Reviewing a minibinder against a Caulobacter DUF3153 protein

The target is a DUF3153 domain-containing protein from an unclassified Caulobacter.

Target sequence, possibly one domain of the protein: MHCNFRIAKHVELNGAFGALDVHDVYRLDRSEADDAAGTLRLSFRAAYVLRRGRPQTFRIDLFGLDLLEMHAVPAELAELEIVEAGFMAADDRDYRWLLHDGEPGPGKHLVFKGRGGEVIRVSAERAEVTVTDLAQAPRGQVTRMLAWTWAAVTLLSLGAAAGAWNERTQAAVRQAESQAPPGVR

Starting binder: EVDLEGFELIEASETAIIFFPEGPYNVYYDRKSGLPFIIYNLETNELYLSIRKDGITYRYRKKLED

Co-folded model of the target and the binder:
């Protein structure tokens, strides 16, 4: 796996973007896969408002997805407390030991371990960390209004995509049903 | 090839995006195995499959018995 980061201290994603502590500072906020593109997106959000200029949100995009395992993921992703991150050999599934390998490499799997025994394991060709938002000034009604505006635009964009997806799903289901033999009830 | 006996088709879509449901759940996907995306809801004991054919993603659900 080619990565724009390495893992230090079993919790810290290090790269050109700086250092991101996935244990104490950030929580996994959303996961989504694209089966046609063969991609996985893991989105992270800080558990609290950070000092101005620090990454408030970031994501890990995995490309050429080969394997995904997620075990015991909680109902609310915000309840998932990642306690270790590292790489494992493809044939090593012994999660009882500390993840000591922080270096990306061919045939390695990226692994996150949660406090409750949760596991996220990914094999892909490439993984890329991208900082998506920086922390804003800690005070100001304008900052909160911009955050609400951004959230509203995001929800509207997701709603539009979901609506288009739902319309296409309905059409595809109707098309599949219309191909059933006549007189089948 | 996956055996769909006992599965109910719950969704068909041209988009291939899979949003993971609210859990608790397990996920399994292995390109080498040729198996679909598998999501298992630990609370409801329901198994979900996502299979893509001819540009359409089909989601299936099966309630497992305890």

Nothing here has been tested at the bench, and every structure and effect on binding is a prediction.

The first candidate applies Ser13Met to the starting binder, which serves as the template. It should bind about as avidly as the template does. Position 13 lies in the binder's first strand, and neither serine nor methionine keeps a steady contact with the target. The pose shifts, but the longer, more hydrophobic side chain apparently finds nothing to settle against. The replacement is not kept.

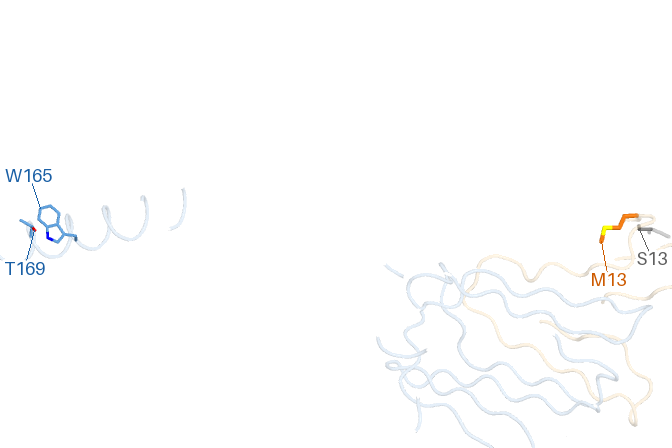
Ser13Met with target Trp165 and Thr169, showing the old side chain in gray, the new one in orange and target residues in blue. The close-ups each come from a single predicted structure, whose polar contacts are dashed; the text follows the consensus of the predictions, so the two can differ.

With Arg31Phe, the variant is predicted to bind far more weakly than the template. The binder's loop residue Arg31 rests against target Asp66 and shares a backbone hydrogen bond with it. Phenylalanine preserves both contacts, although the pose moves. What it cannot supply is a positive charge, and a nonpolar ring is probably a poor neighbor for the carboxylate. Arg31 stays.

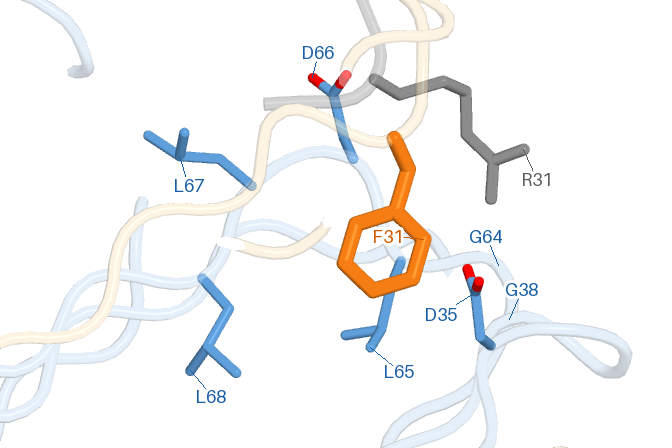
Arg31Phe with target Asp35, Gly38 and the stretch from Gly64 to Leu68.

For Gly23Leu, the predicted change in binding is a large decrease. Gly23 sits in a binder loop and only grazes target Pro74 and Ala75. With leucine there, the binder has no reliable placement, so there are no new contacts to read. The loop may need a backbone conformation that glycine adopts easily, or it may lack room for a branched side chain.

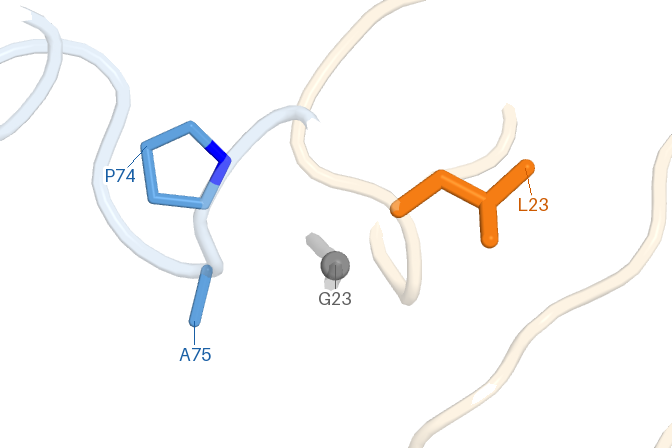
Gly23Leu overlaid on the template's pose, beside target Pro74 and Ala75.

The Glu14Tyr candidate looks, in the prediction, like a much worse binder than the template. Glu14 is a loop residue with no lasting target contact, yet exchanging its acid for an aromatic ring leaves the complex without a dependable pose. The contacts do not explain this, and the glutamate is retained.

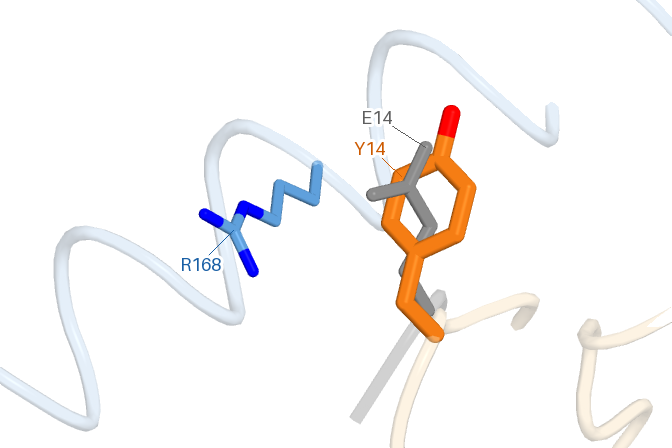
Glu14Tyr overlaid on the template's pose, with target Arg168.

If Asn26Asp is made, predicted binding drops sharply. Asn26, in the binder's second strand, hydrogen-bonds to the backbone of target Ala72, whereas the aspartate variant cannot be placed with confidence. The two side chains are nearly the same shape, but the amide can donate a hydrogen bond and the carboxylate normally only accepts. Losing that donor, or bringing negative charge to an already acidic surface, could account for the result.

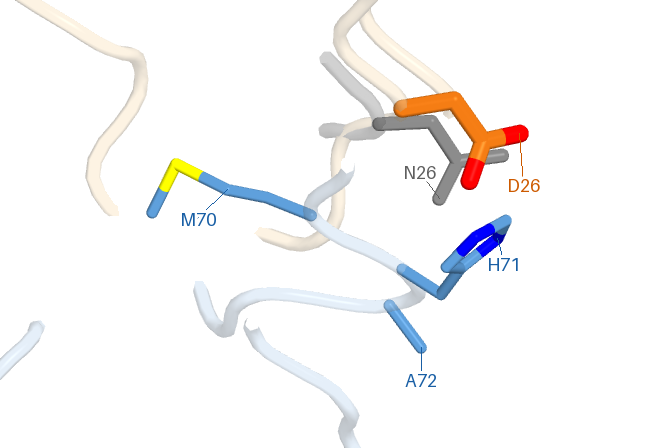
Asn26Asp overlaid on the template's pose, with target Met70, His71 and Ala72.

The binder with Tyr28Lys should bind more avidly than the template. Both tyrosine and lysine, on the second strand, merely brush target Leu68 and Glu69, and the visible changes come elsewhere as the pose shifts. Binder Lys32 gains a salt bridge with target Asp66, Ile18 packs against target Ala33, and Tyr29 packs against target Leu68, which binder Phe37 leaves. Added positive charge near Glu69 plausibly helps, as may the new seating, though Lys28 forms no salt bridge itself. This candidate becomes the template.

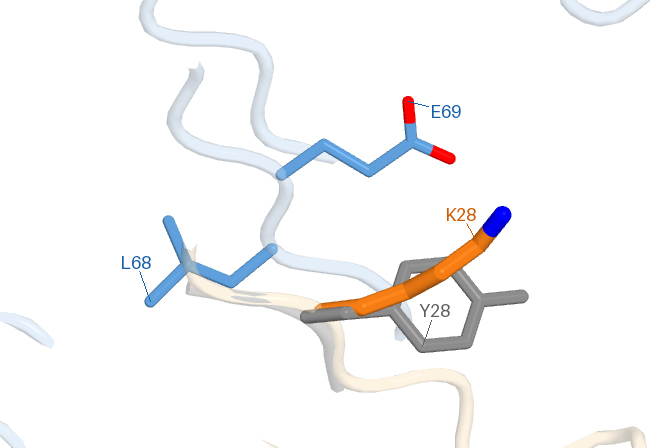
Tyr28Lys with target Leu68 and Glu69.

Pro24Glu, made on that template, is predicted to bind more weakly. Pro24, in the loop just before the second strand, lightly touches target Val73 and Pro74. Glutamate instead lies against target Ala72, and farther along the binder the Lys32 salt bridge with target Asp66 disappears. The new contact may not compensate for a more flexible loop and an extra negative charge. Proline remains.

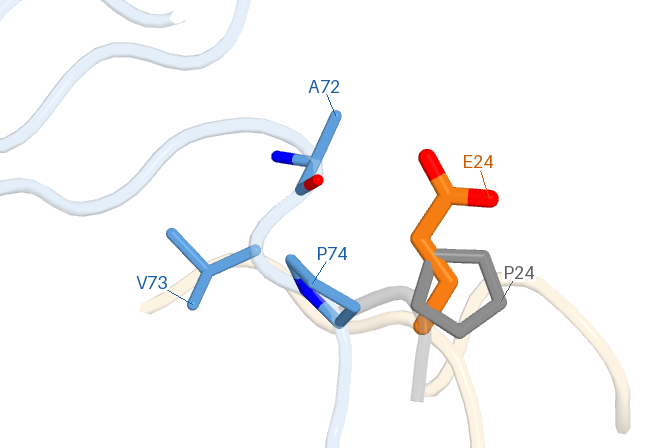
Pro24Glu with target Ala72, Val73 and Pro74, the old binder overlaid on the new pose.

The computed effect of Ile17Pro is a decrease in binding. The binder's Ile17, a loop residue, packs against target Asp34, while proline makes only a glancing contact with target Ala33. Lost packing is the simplest reading. Proline also constrains the chain between Ala16 and Ile18, which both hydrogen-bond to the target backbone. The replacement is dropped.

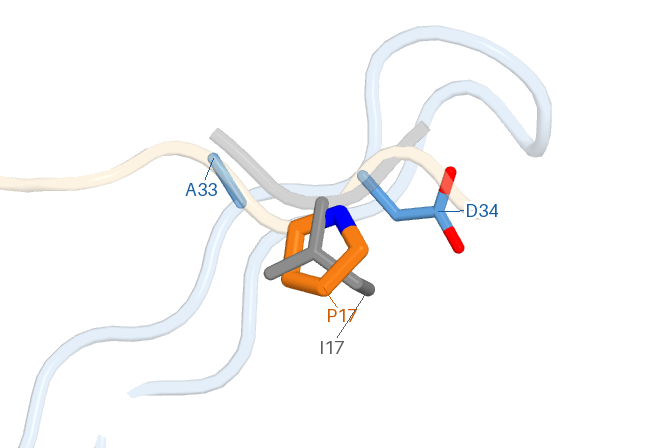
Ile17Pro with target Ala33 and Asp34.

Tyr25Gly looks like a far worse binder than the template when modelled. Tyr25, in the second strand, forms backbone hydrogen bonds with target Ala72 and Val73 and also packs against Val73. The glycine variant yields no trustworthy pose. Glycine could in principle make the same backbone bonds, which suggests that the side chain matters, through its packing, its preference for strand geometry, or both.

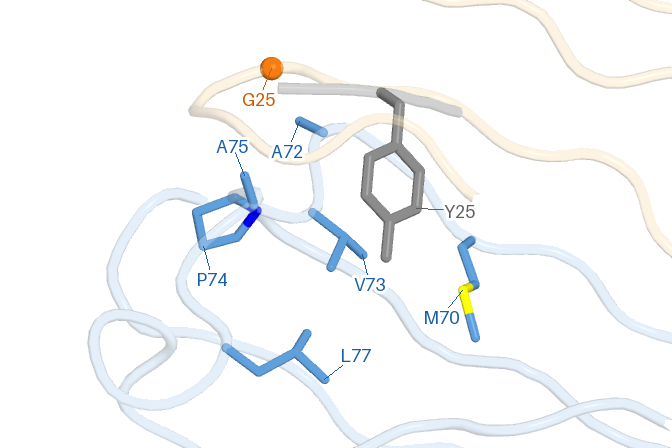
Tyr25Gly overlaid on the template's pose, with target Met70, Ala72 to Ala75, and Leu77.

Making Pro21Phe sends predicted binding steeply down. Pro21 has no persistent contact with the target, and the phenylalanine variant has no well-defined pose, so direct contacts offer no explanation. One possibility is that proline shapes the binder loop between Phe20 and Tyr25, both of which reach the target. The template is unchanged.

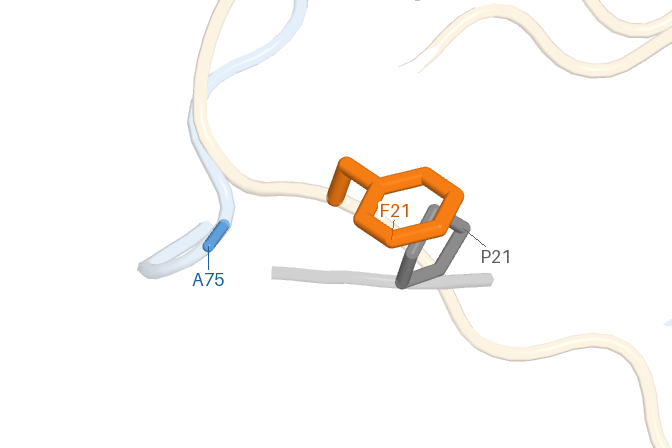
Pro21Phe overlaid on the template's pose, with target Ala75.

The binder with Ala16Pro should bind about as avidly as the template. Ala16, in a loop, has a backbone hydrogen bond with target Asp35 and packs against target Ala36. Proline keeps both and adds packing against Asp34. Since proline has no amide hydrogen, the bond presumably uses its carbonyl. Meanwhile, the Ile18 and Tyr29 packing and the Lys32 salt bridge that arrived with Tyr28Lys are lost. Gains and losses may cancel, or those contacts may matter little. Alanine is kept.

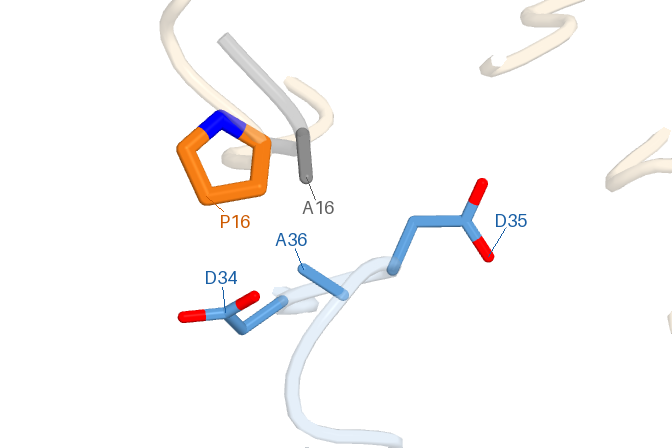
Ala16Pro with target Asp34, Asp35 and Ala36.

Set against the template, the Arg31His variant is expected to bind much more weakly. In this template, Arg31 makes a salt bridge with target Asp66 in addition to its packing and backbone hydrogen bond. With histidine, no convincing pose emerges. Histidine is shorter and mostly uncharged at neutral pH, so, like phenylalanine, it probably fails to complement the aspartate.

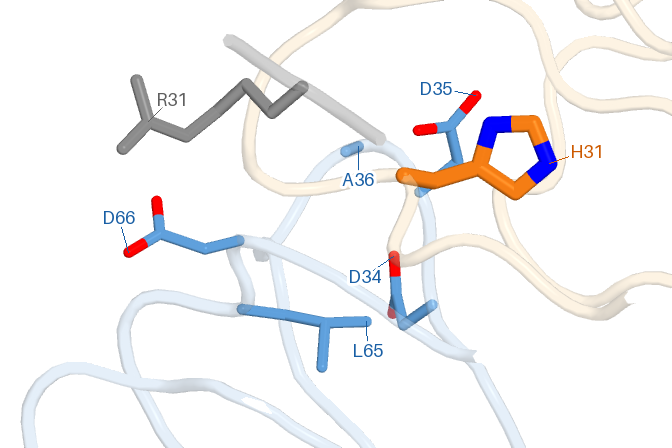
Arg31His overlaid on the template's pose, with target Asp34, Asp35, Ala36, Leu65 and Asp66.

For Tyr58Arg, the prediction is essentially no change in binding. Position 58 is in the binder's fifth strand, where neither residue holds a contact with the target. Binder Arg52 picks up packing against target Asp35, without evident benefit. Positive charge evidently does not help at every position, and the replacement is not carried forward.

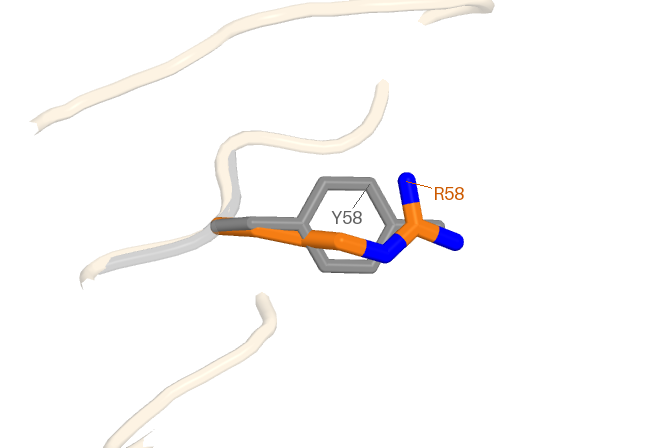
Tyr58Arg, with no target residue near enough to be drawn.

The Arg31Gln candidate is modelled as a far worse binder than the template. Arginine's salt bridge, packing and backbone bond with target Asp66 give way to a complex with no reliable pose. Glutamine is flexible and can donate hydrogen bonds, but it is neutral. Taken with phenylalanine and histidine, it suggests that neither bulk nor polarity substitutes for arginine's charge and reach.

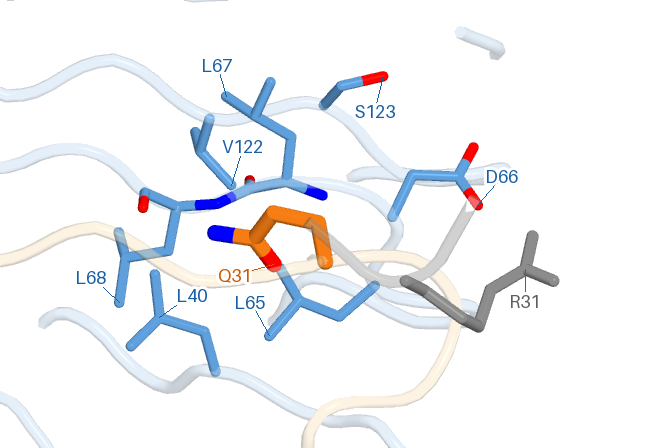
Arg31Gln overlaid on the template's pose, with target Leu40, Leu65 to Leu68, Val122 and Ser123.

If Ser33Arg is made, predicted binding goes up. Neither serine nor arginine at this binder loop position contacts the target steadily. Elsewhere, binder Ile17 gains packing against target Glu32, and Phe20 loses contact with target Ser31. These small changes do not clearly explain the gain. Longer-range attraction to the acidic target surface is a reasonable guess, since the new charge follows Arg31 and Lys32 in the same loop. The replacement is kept.

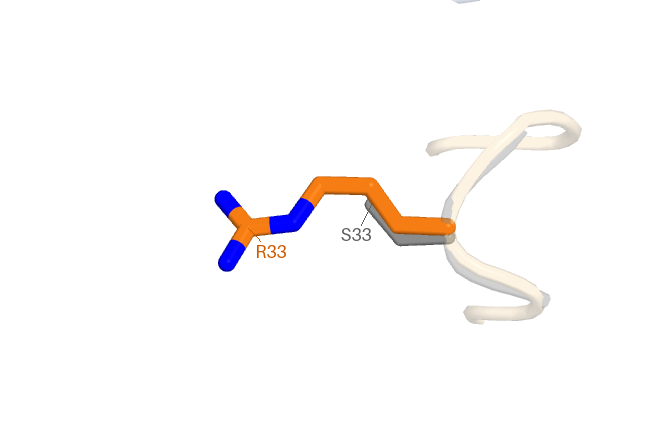
Ser33Arg, with no target residue close enough to appear.

The best design overall carries Tyr28Lys and Ser33Arg. It is predicted to bind far better than the starting binder, with a confidently modelled interface.

Final binder: EVDLEGFELIEASETAIIFFPEGPYNVKYDRKRGLPFIIYNLETNELYLSIRKDGITYRYRKKLED

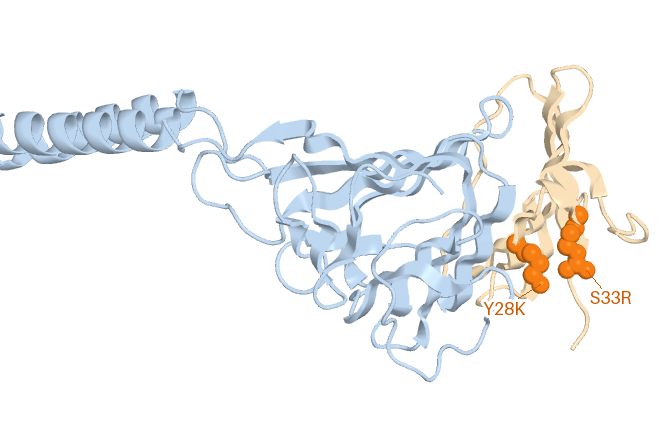
The final complex, with the target in pale blue, the binder in pale orange and the side chains that differ from the start as orange spheres.

The predictions favor a binder that pairs its backbone with two stretches of this target. Along target Leu65 to Val73, binder Tyr25, Val27, Tyr29 and Arg31 hydrogen-bond to the backbone, and the first three lay aromatic or aliphatic side chains against Val73, Met70 and Leu68. Along target Glu32 to Ala36, binder Ala16 and Ile18 provide the backbone bonds, with packing from Ile17, Phe20, Phe37 and Arg52. Of these, only positions 16, 17, 25 and 31 have been varied, so the others' importance is inferred from their contacts.

The favored side chains are arginine at 31 beside target Asp66, a neutral amide at 26 for the Ala72 backbone, tyrosine at 25 and isoleucine at 17, with alanine or proline at 16. Positive charge is favored at 28 and 33 but makes no difference at 58. The predictions argue against acids at 24 and 26, uncharged replacements at 31, proline at 17 and glycine at 25. They also disfavor bulky hydrophobic replacements for Glu14, Pro21 and Gly23, even though those residues make little or no contact with the target.